# Side-chain changes in a nanobody against a bacterial glyoxalase-family protein

The target is a bacterial glyoxalase/bleomycin resistance protein/dioxygenase, with the sequence: MELGQFSVGLKVKDIIKSKEFYETLGFIIDPKCGSIADKWLVLEKGTTVIGLFEGMFEANILTFNPPDVRAIEKHLKDNGIAFDTPTQGDSGPTHCVLKDPDDNSIMFDQF

The starting binder is a nanobody (VHH): EVQLVESGGGVVQPGGSLRLSCVASRIISSLLYGAWYRQTPGNQRDWLATINPRDKTYYADSVKGRFTVSRDNAKNTVYLQMNSLRPEDTALYYCRDDILNYWGQGTLVTVSS

Predicted complex (target, then binder):
Amino acid sequence: MELGQFSVGLKVKDIIKSKEFYETLGFIIDPKCGSIADKWLVLEKGTTVIGLFEGMFEANILTFNPPDVRAIEKHLKDNGIAFDTPTQGDSGPTHCVLKDPDDNSIMFDQF
Amino acid sequence: EVQLVESGGGVVQPGGSLRLSCVASRIISSLLYGAWYRQTPGNQRDWLATINPRDKTYYADSVKGRFTVSRDNAKNTVYLQMNSLRPEDTALYYCRDDILNYWGQGTLVTVSS
């Protein structure tokens, strides 16, 4: 079962300050995603992807981009796992959101 | 607590159009994964449409081609344009932040012939 590309969405207080911090580490902004005006950014360094989100989350979020999110959802439901947001529709792009046992948020987002 | 406020519901004739708005009133919700659902009495809420942070849109088969979801990030607002309305579209329409699991209060749409 493929989980896909991982990224972490970080809850930040000041997206400009956070952007400058991660750029100092060599991260580069993905210009196709977000903006300072929209208060979210995606930064990349090699295979490492982080998102910065100012005022949009209550906590950090773990994100995966699987090829088949509905298969993951079915497997987890079959093992008694509850979802905050189940997948939508029967086919095509969708997402689901759940929490791990320690209330860390996880999203599977199929493009 | 996040407040999502839907507006734009009303009474319309079959074949008519309405535009619903959903405004997020608190900084902790951006509607990055903004979604629209509807509910008829005695039924669960049905998913209709979602817009993701990259402005990609997805629709339930029942509304595809008739409904369009969009976003205005400057206004922290997500819209649902509903065209070619049918009596079976009569429902209470909710917006939802799919990440934070917050719902609005709903706005009533009545399509009557």

Residues are numbered sequentially along each chain, without an antibody numbering scheme. All structures and binding effects here are computed, and none comes from experiment.

The site spans several strands and loops of the target. Its W40, F53, M56 and F57 form a hydrophobic patch under binder L32 in CDR1, while its H95, M107 and D109 receive binder Y33. CDR3 makes hydrogen bonds to target E58, D84, T85 and H95, and CDR2 reaches target W40 and P93. Each variant is made from the working design, the best so far, and compared with it.

## Y58W

Y58W, in CDR2, improves predicted binding. The tyrosine rests only on target P93, whereas tryptophan extends across P93, T94 and H95 and hydrogen-bonds to the backbone of target Q88. Binder K56 also settles against P93. The indole probably suits this surface because it combines a broad face with an NH donor. The change is kept.

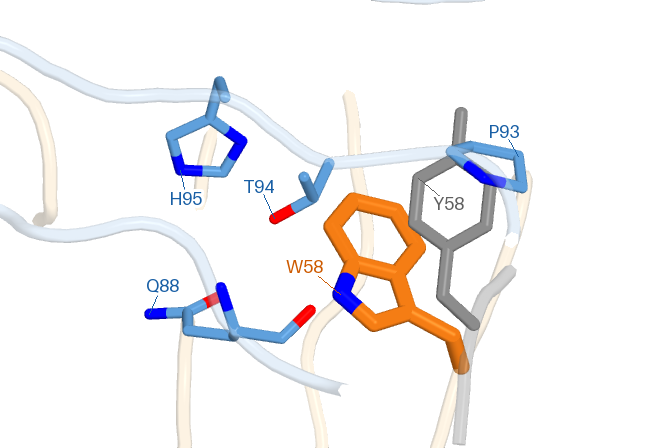
Y58W beside target Q88, P93, T94 and H95, with the old side chain in gray, the new one in orange and target residues in blue. Throughout, dashed lines are the polar contacts of just the one model drawn; the description keeps to bonds found in a majority of the models.

## I99V + L100F

With I99V + L100F in CDR3, predicted affinity rises. Binder I99 lies against target F57 and M107, which the shorter valine only grazes. Replacing L100 with phenylalanine shifts its contacts from target M56 and F57 to F57, E58 and A59, and binder S30 gains a backbone hydrogen bond with M56. Aromatic packing is a plausible source of the gain, but neither change is tested alone. Both enter the working design.

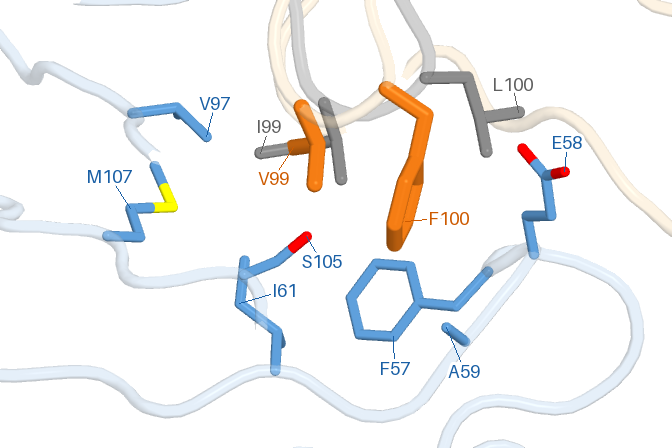
I99V + L100F with target F57, E58, A59, I61, V97 and M107.

## L32F + W58T

The variant L32F + W58T ranks far lower. In CDR1, phenylalanine keeps the leucine's contacts with target W40 and F53 but trades M56 for F57. Threonine at binder position 58 loses the bond to target Q88 and the contact with T94 and H95, hardly reaching even P93. The larger contact loss points toward W58T, though this pair cannot establish that. Neither change is kept.

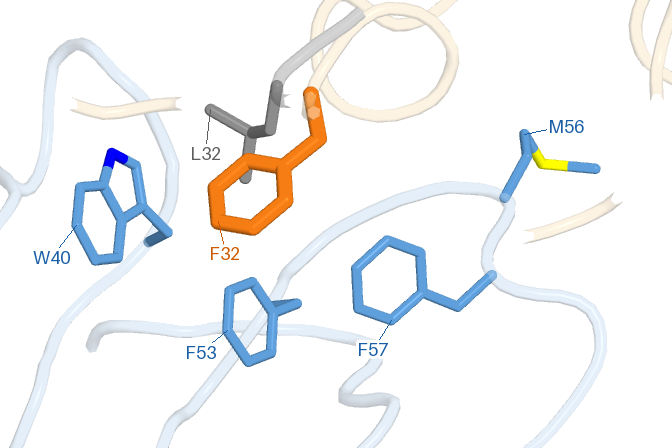
L32F among target W40, F53, M56 and F57.

## Y102S

Y102S is predicted to be harmful. This CDR3 tyrosine both lies against target E58 and hydrogen-bonds to it, while serine makes only glancing contact. Serine also has a hydroxyl, but apparently needs the ring's length to deliver it to the glutamate. Tyrosine stays.

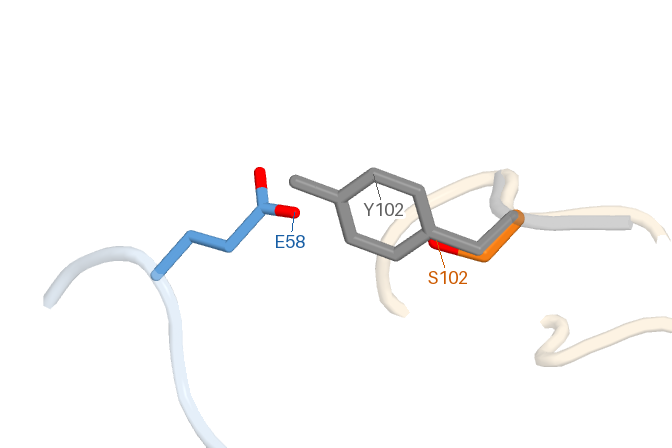
Y102S next to target E58.

## W58T

On its own, W58T sharply reduces predicted binding. The small side chain again gives up target Q88, T94 and H95, and framework W47 of the binder loses target G89. This change is therefore enough to produce a large loss like the one seen with L32F, whose own effect remains unknown. Tryptophan is retained.

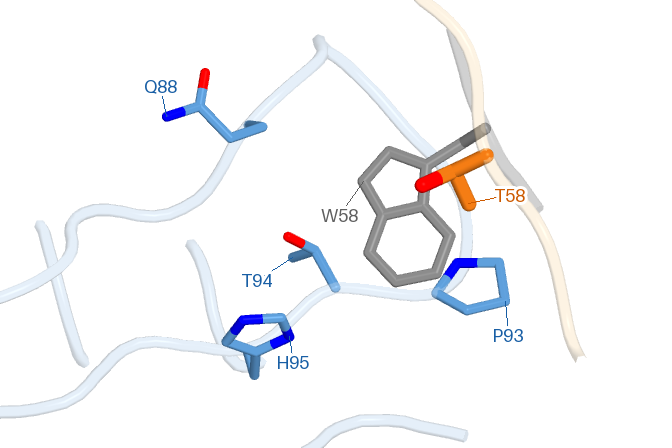
W58T with target Q88, P93, T94 and H95.

## L32I + F100E

Predicted affinity falls with L32I + F100E. Isoleucine at binder position 32 picks up target F57 but loses W40. Glutamate at position 100 gains a hydrogen bond to the backbone of target E58, yet loses A59 and brings its negative charge close to that of E58. Repulsion may outweigh the new bond, although the lost W40 contact could also matter. The pair is discarded.

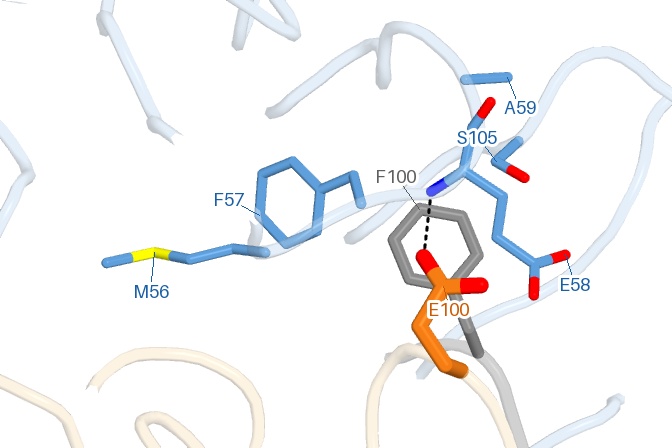
F100E near target M56, F57, E58 and A59.

## I28T

I28T, in CDR1, ranks higher. The isoleucine only skims the target loop from G55 to E58, and threonine is similarly loose against M56 and E58. The backbone bond between binder S30 and target M56 disappears, so the contacts do not explain the gain. A small polar residue may simply suit a position with so little packing. T28 joins the working design.

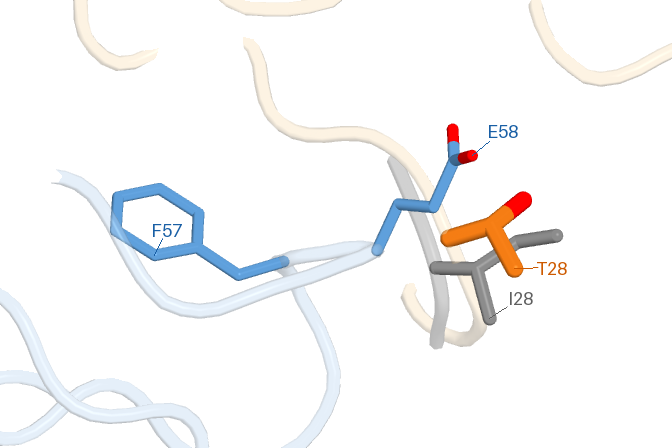
I28T beside target F57 and E58.

## R54Y + R96S

Together, R54Y + R96S reduce predicted binding. In CDR2, tyrosine keeps the arginine's contact with target F111 and adds C33 and W40. In CDR3, serine cannot maintain the hydrogen bonds that binder R96 makes to target T85 and the D84 backbone. Binder N101 takes these over, but binder W58 and D98 lose their bonds to target Q88 and H95. The disturbed polar network may cost more than the new packing returns, though the two changes are not separated. Both arginines stay.

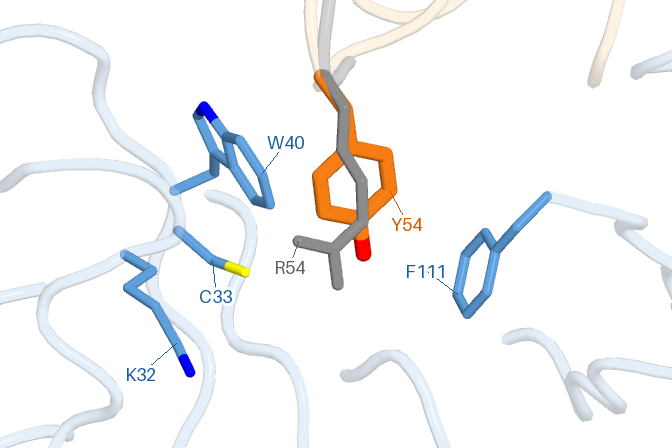
R54Y with target K32, C33, W40 and F111.

## W58F

For W58F, predicted affinity falls steeply. Phenylalanine retains target P93 but not T94 or H95, and it has no donor for the Q88 backbone. Aromatic character alone appears insufficient here, so the working design keeps tryptophan.

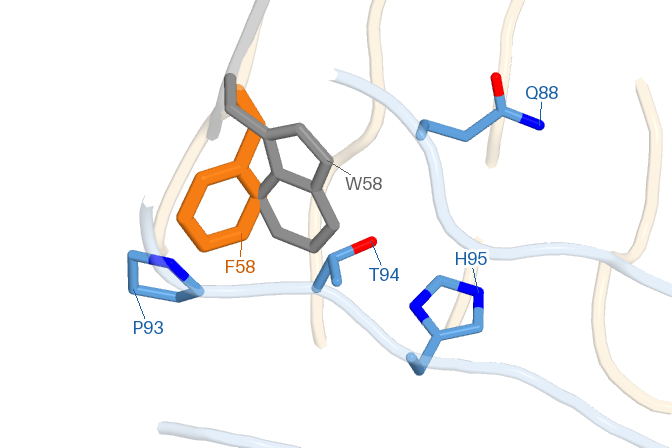
W58F against target Q88, P93, T94 and H95.

## S30R

S30R, in CDR1, is predicted to be very harmful. Serine sits against target M56, and arginine keeps that contact while reaching target D38 and bonding to its backbone. Elsewhere, binder N73 loses its packing with D38, and binder Y37 and W58 lose their hydrogen bonds to target Q88. The long side chain may shift the whole nanobody, making a local gain costly. Serine remains.

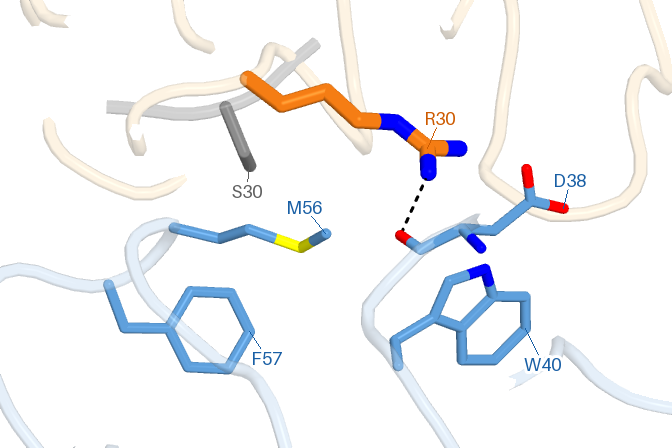
S30R near target D38, W40, M56 and F57.

## Y33I

Y33I ranks far lower. The CDR1 tyrosine lays its ring against target H95, M107 and D109 and hydrogen-bonds to D109. With isoleucine, the complex cannot be modelled reliably, so no new contacts can be described. The ring and hydroxyl together probably anchor the binder, and Y33 is retained.

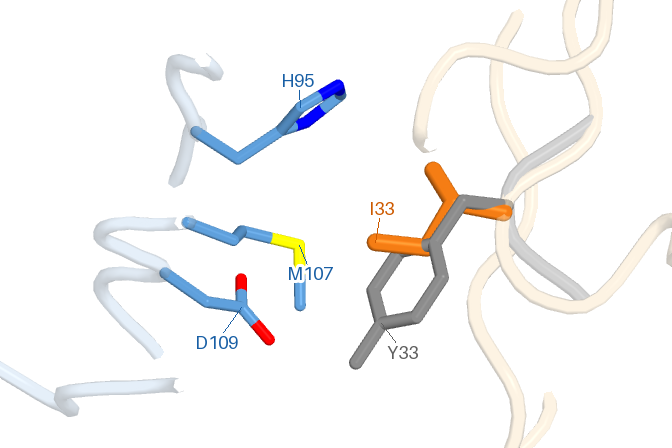
Y33I with target H95, M107 and D109.

## R26P + I27V

Predicted binding is reduced by R26P + I27V. In the working design, these CDR1 residues pair their backbones with target M56 and G55, respectively. Proline makes no lasting contact, and the valine backbone bonds to target K39 instead. Proline lacks an amide hydrogen and restricts the chain, which could disrupt the pairing, but its effect is not isolated. Neither change is adopted.

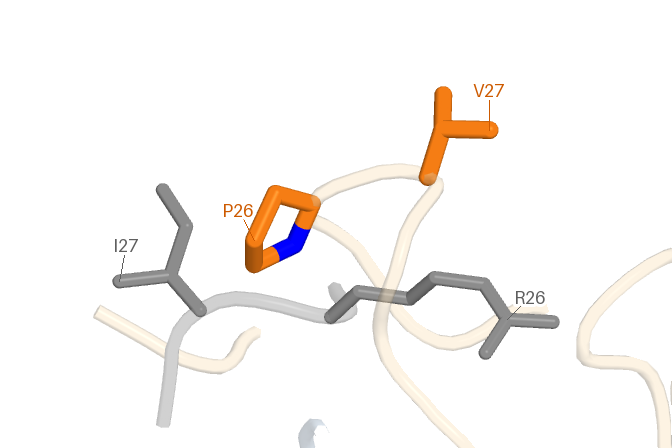
R26P + I27V, with the old binder laid onto the new pose and no target residue near enough to draw.

## S30R + W58T

Combining S30R + W58T lowers predicted affinity greatly, as each does alone. Beyond the serine's contact with target M56, arginine reaches the backbones of target A37 and D38. Threonine again forfeits the tryptophan's hold on target Q88, T94 and H95. The added CDR1 bonds evidently do not compensate, and the working design stands.

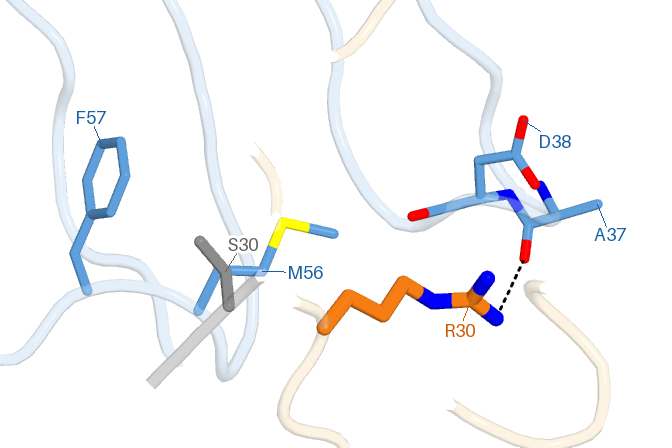
S30R beside target A37, D38, M56 and F57.

## D98Q

The CDR3 change D98Q ranks lower. Glutamine preserves the aspartate's hydrogen bonds to target T85 and H95 but no longer packs against H95. Binder Y37 and W58 also lose their bonds to target Q88, despite new CDR1 contacts elsewhere. The shorter, charged aspartate seems to fit this spacing better, and it stays.

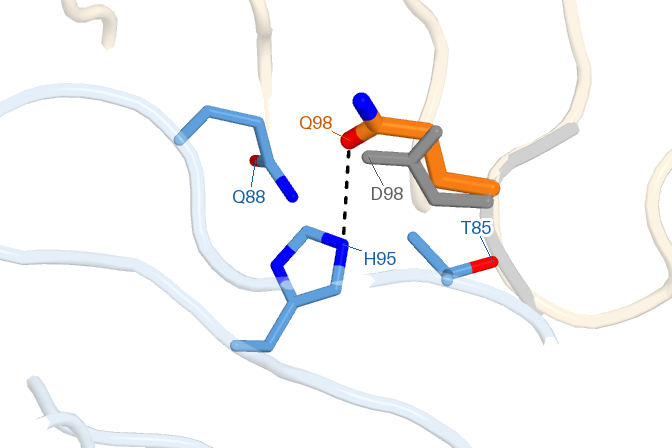
D98Q with target T85, Q88 and H95.

## L32V + T50Q

With L32V + T50Q, predicted binding is greatly reduced. Valine at binder position 32 keeps target W40 but loses F53 and M56. In CDR2, T50 only brushes target H95, whereas glutamine lies against target Q88. Meanwhile binder Y37 loses its bond to Q88, and binder W58 loses contact with H95. An underfilled hydrophobic patch, crowding near Q88, or both could be responsible. The pair is dropped.

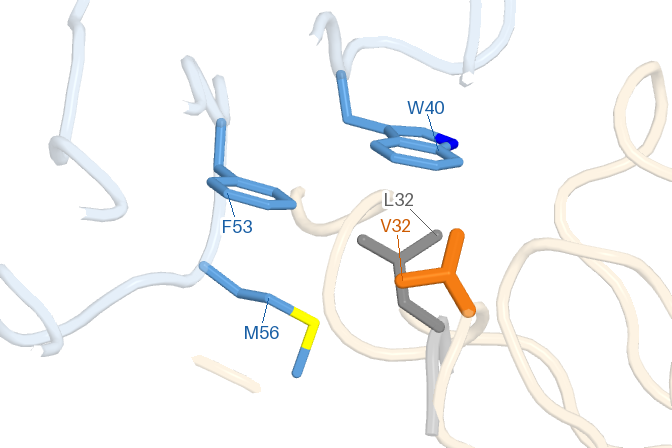
L32V among target W40, F53 and M56.

## W58H

W58H causes a large fall in predicted affinity. Histidine has a ring NH, as tryptophan does, yet it contacts only target P93 and misses T94, H95 and the Q88 backbone. A donor probably helps only on a ring system large enough to position it. W58 is kept.

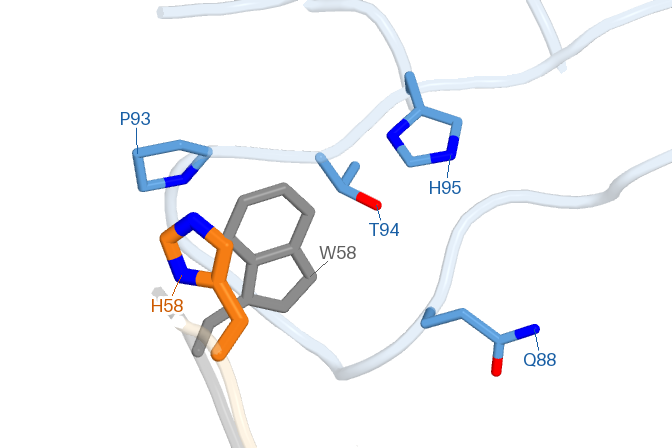
W58H beside target Q88, P93, T94 and H95.

## W58T + V99L

The pair W58T + V99L ranks lower. Threonine sheds the same tryptophan contacts as before. At binder position 99, leucine fits against target F57, I61 and M107, where valine makes only light contact. The loss is milder than in the other W58T variants, hinting that leucine recovers something, but V99L is not tested alone. Neither change is carried forward.

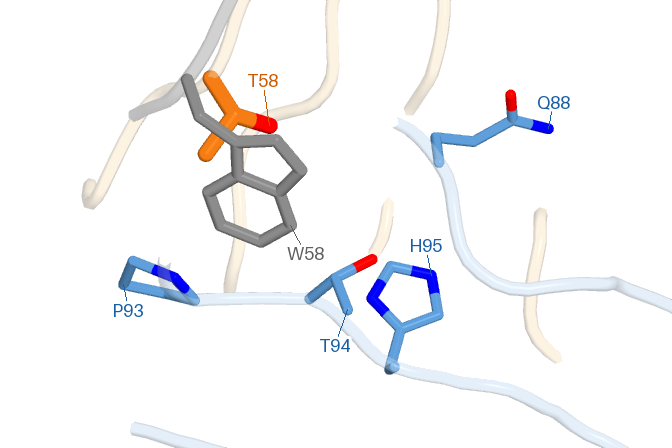
W58T near target Q88, P93, T94 and H95.

## R26L + T28I

R26L + T28I is predicted to be harmful. Leucine at binder position 26 loses the arginine's backbone bond to target M56, while the restored isoleucine is as loosely placed as threonine. The result agrees with the earlier preference for T28. It also shows that the position 26 bond can be lost without a proline, although the two changes cannot be weighed separately. R26 and T28 remain.

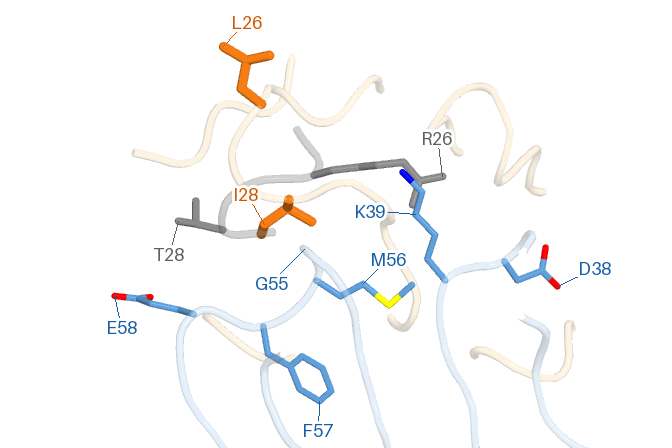
R26L + T28I with target D38, K39, G55, M56, F57 and E58.

## The resulting design

The best design carries I28T + Y58W + I99V + L100F. It ranks far higher than the start, and its interface is predicted with confidence.

Its sequence is: EVQLVESGGGVVQPGGSLRLSCVASRITSSLLYGAWYRQTPGNQRDWLATINPRDKTWYADSVKGRFTVSRDNAKNTVYLQMNSLRPEDTALYYCRDDVFNYWGQGTLVTVSS

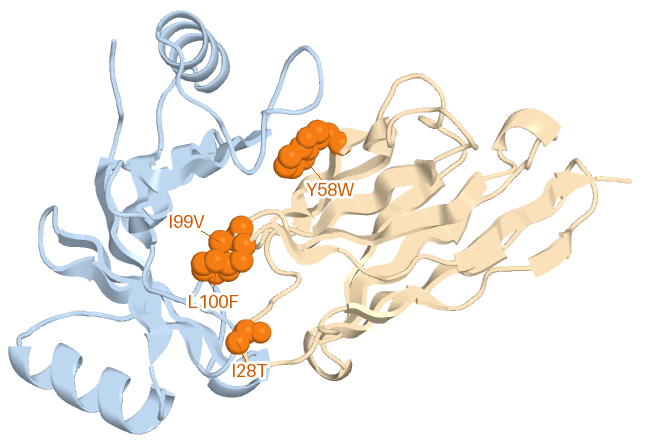
The whole final complex, with the target in pale blue, the binder in pale orange and side chains that differ from the start as orange spheres.

## What this target wants from a binder

The predictions most clearly favor two aromatic anchors that also donate hydrogen bonds. Tryptophan at binder position 58 covers target P93 to H95 and bonds to the Q88 backbone, and tyrosine, phenylalanine, histidine and threonine all rank lower. Tyrosine at position 33 covers target H95 and M107 and bonds to D109.

In CDR3, they favor Y102 for reaching target E58 and the short D98 between target T85 and H95. Evidence from paired changes is less certain, but supports F100 against target F57 to A59, R96 for target D84 and T85, and L32 on the W40, F53 and M56 patch. The best aliphatic size at position 99 remains open.

In CDR1, the predictions favor small residues, S30 and T28, with R26 and I27 left to pair with the target backbone. They weigh against shrinking the anchors, placing arginine at position 30 and, more tentatively, putting an acid at position 100 beside target E58. New contacts tend not to pay when they come at the expense of the binder's hold around target Q88 and H95.